# Fitting a helical minibinder to Vibrio YcnE

The target is YcnE, a putative monooxygenase from Vibrio, and the binder is a 76-residue helical miniprotein. All structures here are computational predictions, and every outcome comes from evaluating the modelled interface rather than from measurement.

Target sequence: MSQFCLIAEIQAHQGKAEAIEAQLKILVEASRKEEGCVAYELYRDETKADLFIMREIWASEQVLEQHQQTAHFQNFVAVAEKENLMASLVARPLTLVV

Starting binder: SEKLKRVLKALKEARKLVNKLRREIKEGKISLEDAKKAIEEAFAKIEEKADPFYRAFLKVNEIGMLKRLEEVAAEQ

In silico complex, binder last:
């Protein structure tokens, strides 16, 4: 099975950047402990202060499905929805070229 | 939330469909192209009913499930 790679571009709502960053840090800490999490890195854009990038590499598509079933993933999504933290989310699955 | 629960339930059903389609590809009962179309149609229906908040989450899962179909077809 091949690795599953993606970039998630997360745009915070106005005034929500610190709140979503705090939640994203919790998600990163828990996600890095998962078996099959190869990379899980959070970035904040240098000029667009409300824009975050998550770089994720999973051992397989099935491992990503397992990640989505974890309590920490579902809690992040629930909090982000309830507190209206995200203005938009764009996911970009990727193929490693080199 | 109830919106999250509905999306997760719909994804669980789509995973069952993907598993069925993978078996049918192995058995030569469906082409890869027709199997991919079935998944794409299932996700189009899920997206019509889901809150736009979940659009990217649905897209990642669709691409992942399509890759699972491609994987089994390549093994044939």

The binder rests mainly on its third helix. Its F53 lies against target A80, E81 and M86, with Y54 beside it on target V77 and E81. Further along, binder A56 meets target L89, F57 meets target Q68 and F73, and V60 and I63 cover a patch made of target F4, L6 and P93. Binder N61 hydrogen-bonds to target Q68. From the first helix, L4 and L8 lean on target Q74, and R15 forms a salt bridge with target E65.

Each mutant is made from, and compared with, the reference: the best design so far, initially this one. Mutations are always in the binder.

## 1. F53->E

With F53->E, predicted affinity falls sharply. The phenyl ring lies against target A80, E81 and M86, whereas the mutant cannot be placed reliably. A carboxylate probably suits neither that largely nonpolar surface nor the negative charge of target E81.

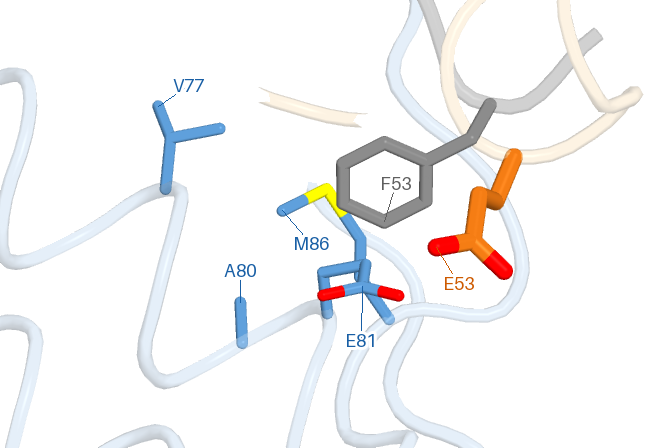
F53->E near target V77, A80, E81 and M86, with the old side chain gray, the new one orange and target residues blue. These views use one predicted model apiece and draw its polar contacts as dashes; some don't hold up in repeat predictions, and the text doesn't count them.

## 2. Y54->H/V60->S/R68->Y/E71->Y

The Y54->H/V60->S/R68->Y/E71->Y mutant is predicted to bind far more weakly. No dependable complex emerges. The mutations replace the tyrosine bonded to target E81, the valine on target F4 and L6, and the arginine paired with target E65, and any of these losses could contribute.

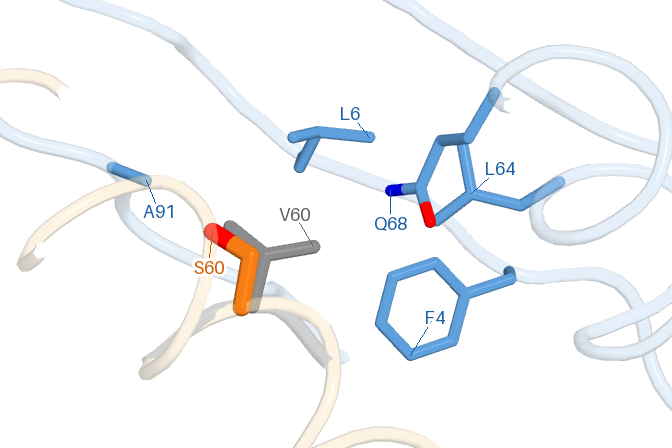
V60->S, overlaid on the reference pose, with target F4, L6 and L64.

## 3. L4->F/Y54->V/F57->S/V60->A

Predicted affinity is much lower for L4->F/Y54->V/F57->S/V60->A. Its position on the target is uncertain. The third-helix mutations all shrink side chains, which plausibly leaves too little nonpolar surface to cover target V77, F73, F4 and L6.

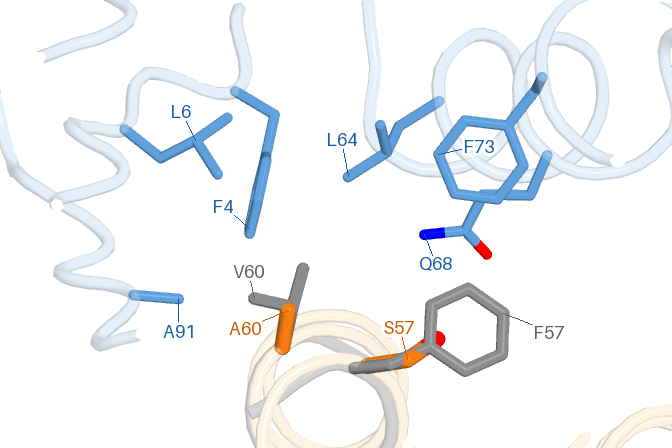
V60->A and F57->S, overlaid on the reference pose, with target F4, L6, Q68 and F73.

## 4. Y54->L/A56->I/F57->I/I63->M

Combining Y54->L/A56->I/F57->I/I63->M lowers predicted affinity. Binder I56 adds a contact with target A91, but L54 gives up the tyrosine's packing and its hydrogen bond to target E81. I57 loses target Q68, and M63 loses target F4. Hydrophobic character alone seems insufficient when the shapes change.

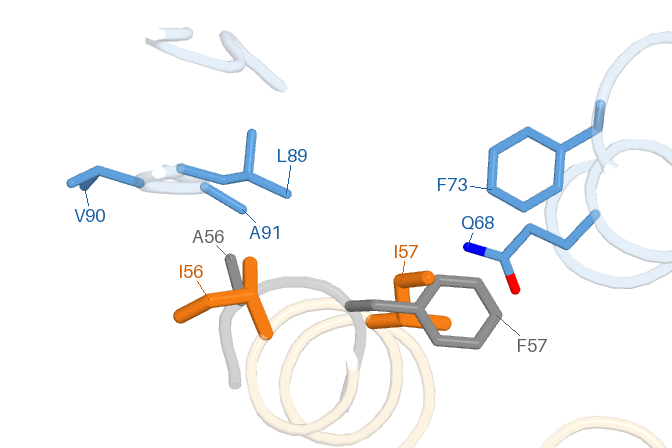
A56->I and F57->I with target Q68, F73, L89 and A91.

## 5. L8->Q/L58->P/N61->V/I63->M

Predicted affinity falls with L8->Q/L58->P/N61->V/I63->M. Binder Q8 gains hydrogen bonds to target Q74 and the backbone of target Q68, but V61 cannot keep the asparagine's bond to that Q68, and M63 leaves target F4. Position 58 has no persistent target contact before or after, though proline may strain the helix.

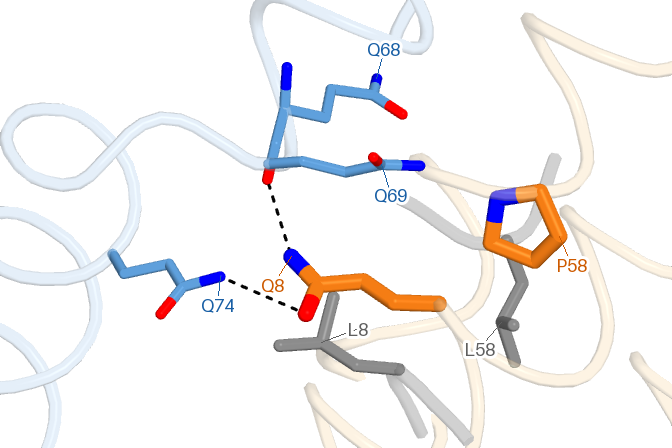
L8->Q and L58->P, shown with target Q68, Q69 and Q74.

## 6. F57->G

F57->G is predicted to bind more weakly. The ring sits against target Q68 and F73, and glycine makes no lasting contact in its place. The likely costs are a gap in the interface and a more flexible helix.

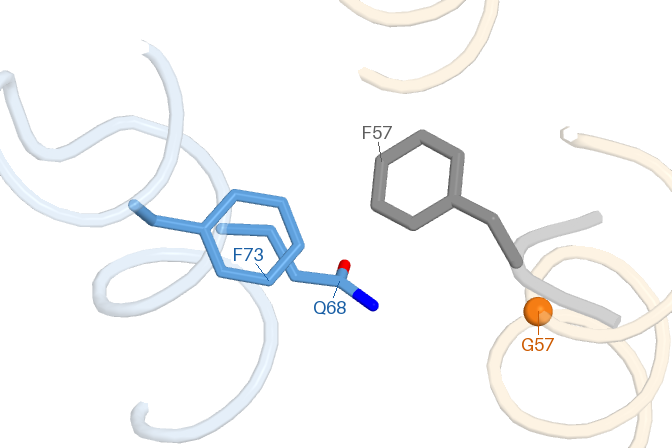
F57->G with target Q68 and F73.

## 7. R15->Y/F57->Q/I63->M/E71->D

For R15->Y/F57->Q/I63->M/E71->D, predicted affinity drops steeply. The binder finds no convincing placement. Tyrosine cannot reproduce the salt bridge from binder R15 to target E65, and a polar amide replaces the ring beside target F73, but the individual effects cannot be separated.

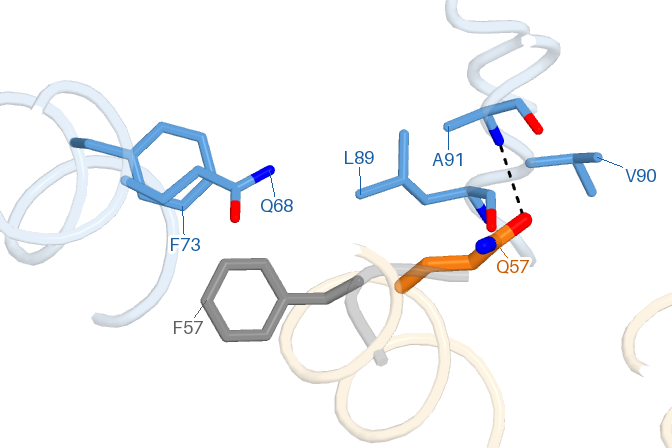
F57->Q with target Q68, F73 and L89.

## 8. N61->V

On its own, N61->V gives lower predicted affinity. Asparagine hydrogen-bonds to target Q68, while valine only grazes it. With no other contact changing, that bond appears to be worth having.

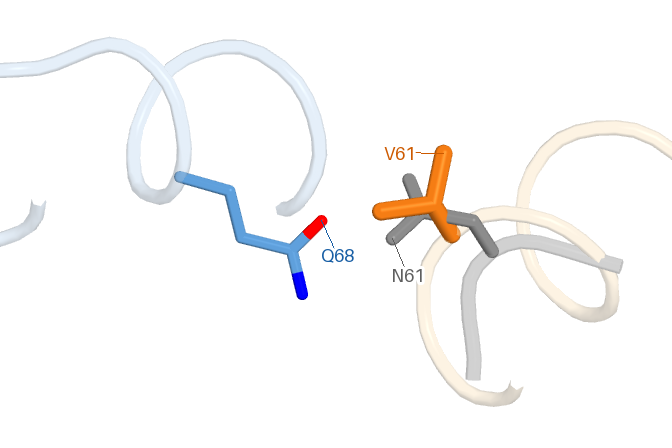
N61->V beside target Q68.

## 9. F57->Y

Adding a hydroxyl through F57->Y reduces predicted affinity. Tyrosine still lies against target Q68 and F73, and binder R68 even gains a contact with target E61. The contacts do not explain the decline.

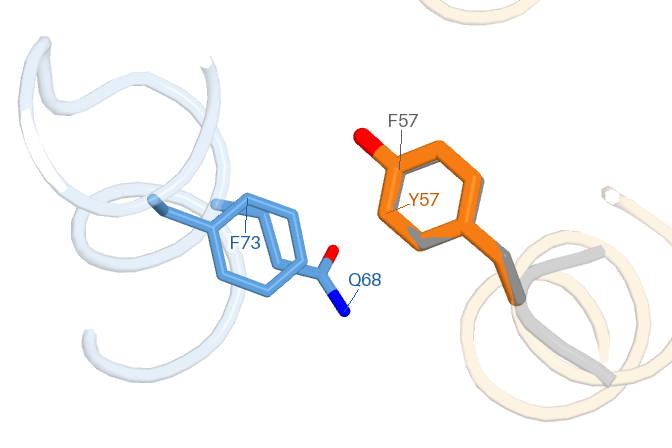
F57->Y beside target Q68 and F73.

## 10. S1->V/F53->R/Y54->W/E71->Q

Much weaker binding is predicted for S1->V/F53->R/Y54->W/E71->Q. The modelled complex is too uncertain to read. Binder S1 and Y54, both hydrogen-bonded to target E81, are replaced, and a charge supplants the ring on target A80 and M86. Either change could unsettle this end of the interface.

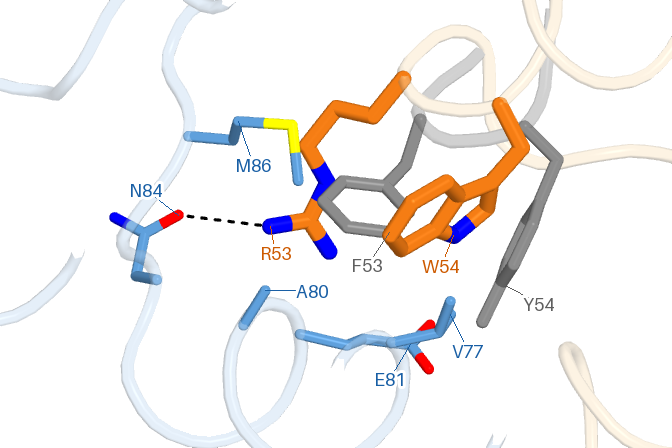
F53->R and Y54->W with target V77, A80, E81 and M86.

## 11. V60->W

V60->W sends predicted affinity far lower. Valine fits against target F4 and L6, while the tryptophan mutant has no trustworthy binding mode. The indole is probably too bulky for the helix to seat as before.

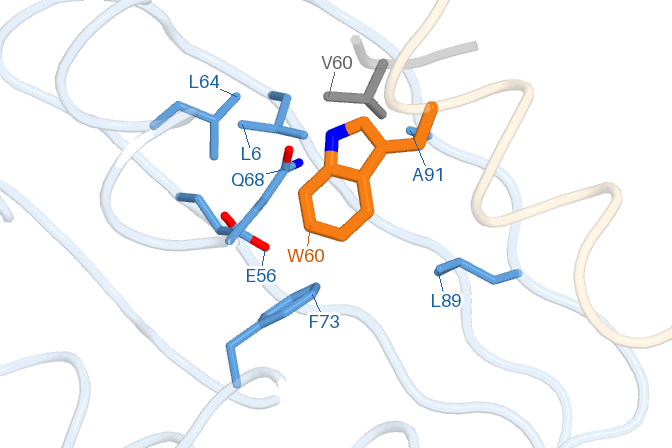
V60->W among target L6, L64, F73 and L89.

## 12. L4->H

Predicted affinity is essentially unchanged by L4->H. Histidine trades leucine's packing against target Q74 and V77 for a hydrogen bond to target E81, while binder Y54 loses its own bond to that glutamate. Gains and losses seem to cancel, and the mutation is not kept.

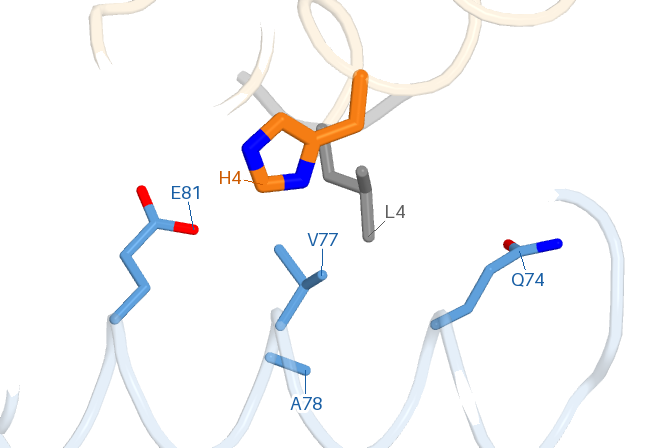
L4->H with target Q74, V77 and E81.

## 13. K67->L

The K67->L mutant has lower predicted affinity. Lysine touches both target F4 and E61, and leucine keeps only F4. A long side chain with a positive tip may better suit a site flanked by an aromatic ring and an acid.

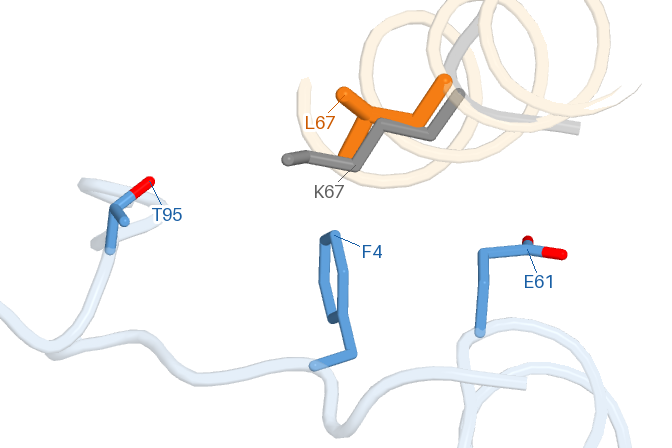
K67->L with target F4, E61 and T95.

## 14. K67->S

Predicted affinity also falls with K67->S. Serine holds neither of lysine's contacts, with target F4 or E61, which again suggests that this position needs reach and perhaps charge.

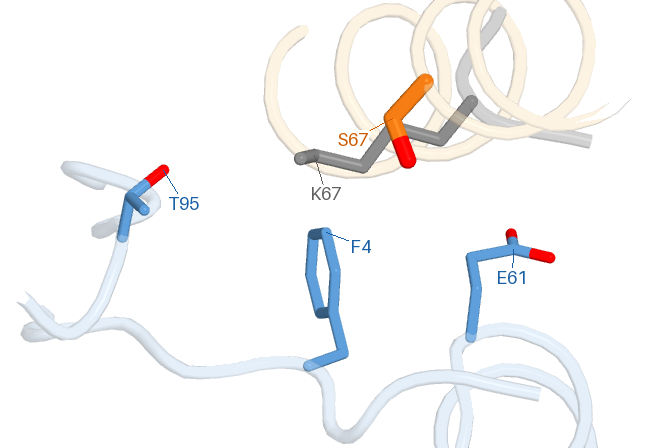
K67->S with target F4, E61 and T95.

## 15. L4->E/F53->E/A56->Y/V60->I

L4->E/F53->E/A56->Y/V60->I is predicted to bind more weakly. The binder sits differently: E4 hydrogen-bonds to target S88, E53 makes a backbone bond with target A91, Y56 spreads over target Q68, F73, L89 and A91, and I60 moves to target F73 and V77. This alternative arrangement may be why the penalty is smaller than for F53->E alone.

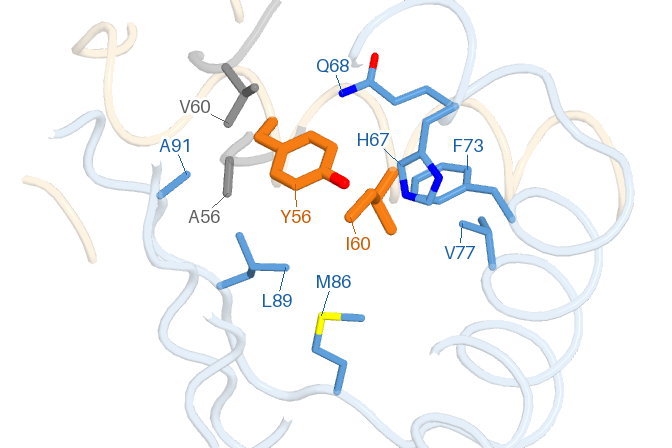
A56->Y and V60->I with target Q68, F73, V77, L89 and A91.

## 16. D51->P/R55->E/F57->M/K67->R

With D51->P/R55->E/F57->M/K67->R, predicted affinity rises. Binder R67 retains the contact with target F4, gives up target E61, and hydrogen-bonds to target S2 and the Q3 backbone, a role suited to the several donors of a guanidinium group. M57 stays against target Q68, though not F73. Binder P52 settles onto target M86, A87 and S88 as F53 leaves target A80, E81 and M86.

Positions 51 and 55 have no sustained target contact before or after, although proline might stiffen the loop entering the third helix. The arginine's bonds are an attractive explanation, but no mutation is isolated here. All four are carried into the new reference.

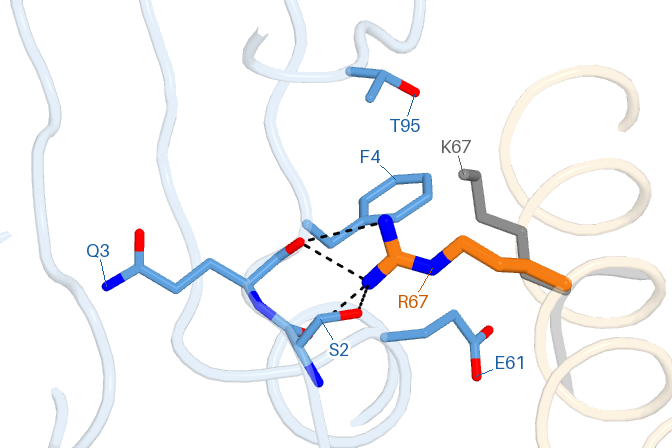
K67->R with target S2, Q3, F4 and E61.

## 17. A56->S

On the new reference, A56->S causes a large fall in predicted affinity. Alanine simply rests against target L89. Serine adds hydrogen bonds to the backbone of target L89 and A91 and contacts target V90, yet binder P52 loses target M86, A87 and S88. The new bonds may not repay that loss and the cost of burying a hydroxyl.

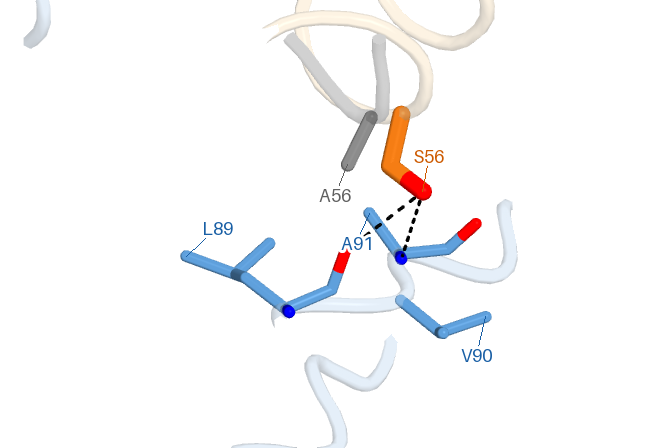
A56->S with target L89, V90 and A91.

## 18. V18->L

The V18->L mutant is predicted to bind far more tightly. Valine, in the first helix, has no regular contact with the target, and leucine only brushes target E61. Elsewhere, binder L8 gains packing and a backbone hydrogen bond with target Q69, and P52 exchanges target A87 for L89, while F53 loses target F73 and V60 loses target F4.

Direct contact hardly accounts for so large a gain. Leucine favors helices more than valine does, and may steady or reposition the first helix. The mutation joins the reference.

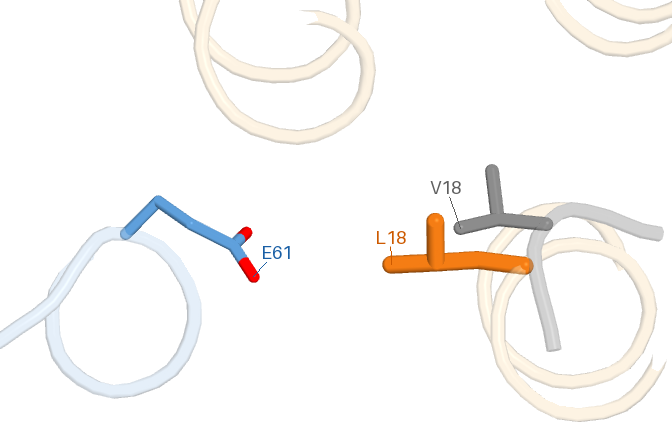
V18->L with target E61.

## 19. L4->K

Predicted affinity is far lower after L4->K. Lysine keeps contact with target Q74 and hydrogen-bonds to it, but loses target V77. The bonds from binder S1 to target E81 and from L8 to target Q69 also disappear. Since histidine is tolerated in the starting design without touching target V77, the trouble may be lysine's charge or a disturbed first helix, more than the loss of leucine itself.

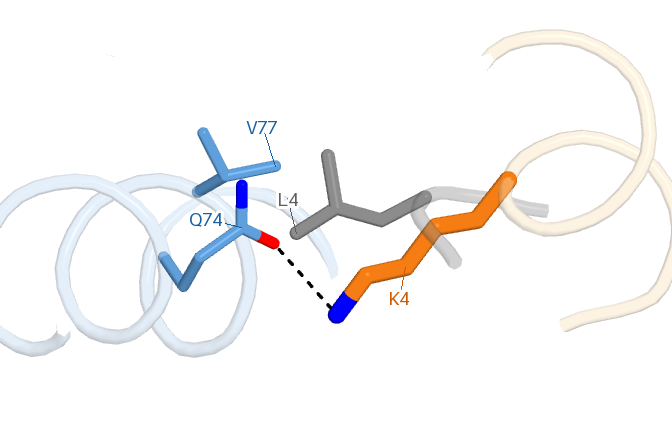
L4->K with target Q74 and V77.

## The final design and what YcnE asks of a binder

The best design is mutant 18, carrying V18->L/D51->P/R55->E/F57->M/K67->R. Its predicted affinity is far higher than that of the starting design, and its interface is modelled with confidence.

Final binder: SEKLKRVLKALKEARKLLNKLRREIKEGKISLEDAKKAIEEAFAKIEEKAPPFYEAMLKVNEIGMLRRLEEVAAEQ

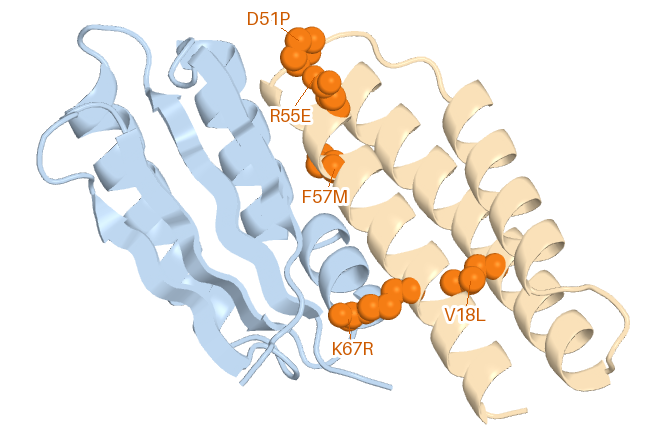
The final complex, with the target pale blue, the binder pale orange and side chains that differ from the start as orange spheres.

The predictions favor a closely fitted nonpolar face on the binder's third helix. P52 lies on target M86, S88 and L89, and the F53 ring spans target F76, V77, A80, E81 and M86. Small A56 meets target L89, and compact V60 now meets target L64 and P93. Binder position 57, against target Q68 and F73, appears to need a substantial nonpolar side chain: phenylalanine, or methionine with its accompanying mutations.

Around that face, the favored design has polar groups with enough reach to find partners: S1 and Y54 for target E81, N61 for target Q68, R15 for target E61 and E65, and R67 for the backbone of target Q3. On the first helix, L4 and L8 supply packing around target Q74, and leucine at position 18 gives the clearest predicted gain despite scarcely meeting the target.

The predictions argue against charge at binder position 53, serine at 56, glycine or tyrosine at 57, tryptophan at 60, valine at 61, shorter neutral side chains at 67 and lysine at 4. They also caution against adding hydrogen bonds at the expense of the surrounding fit.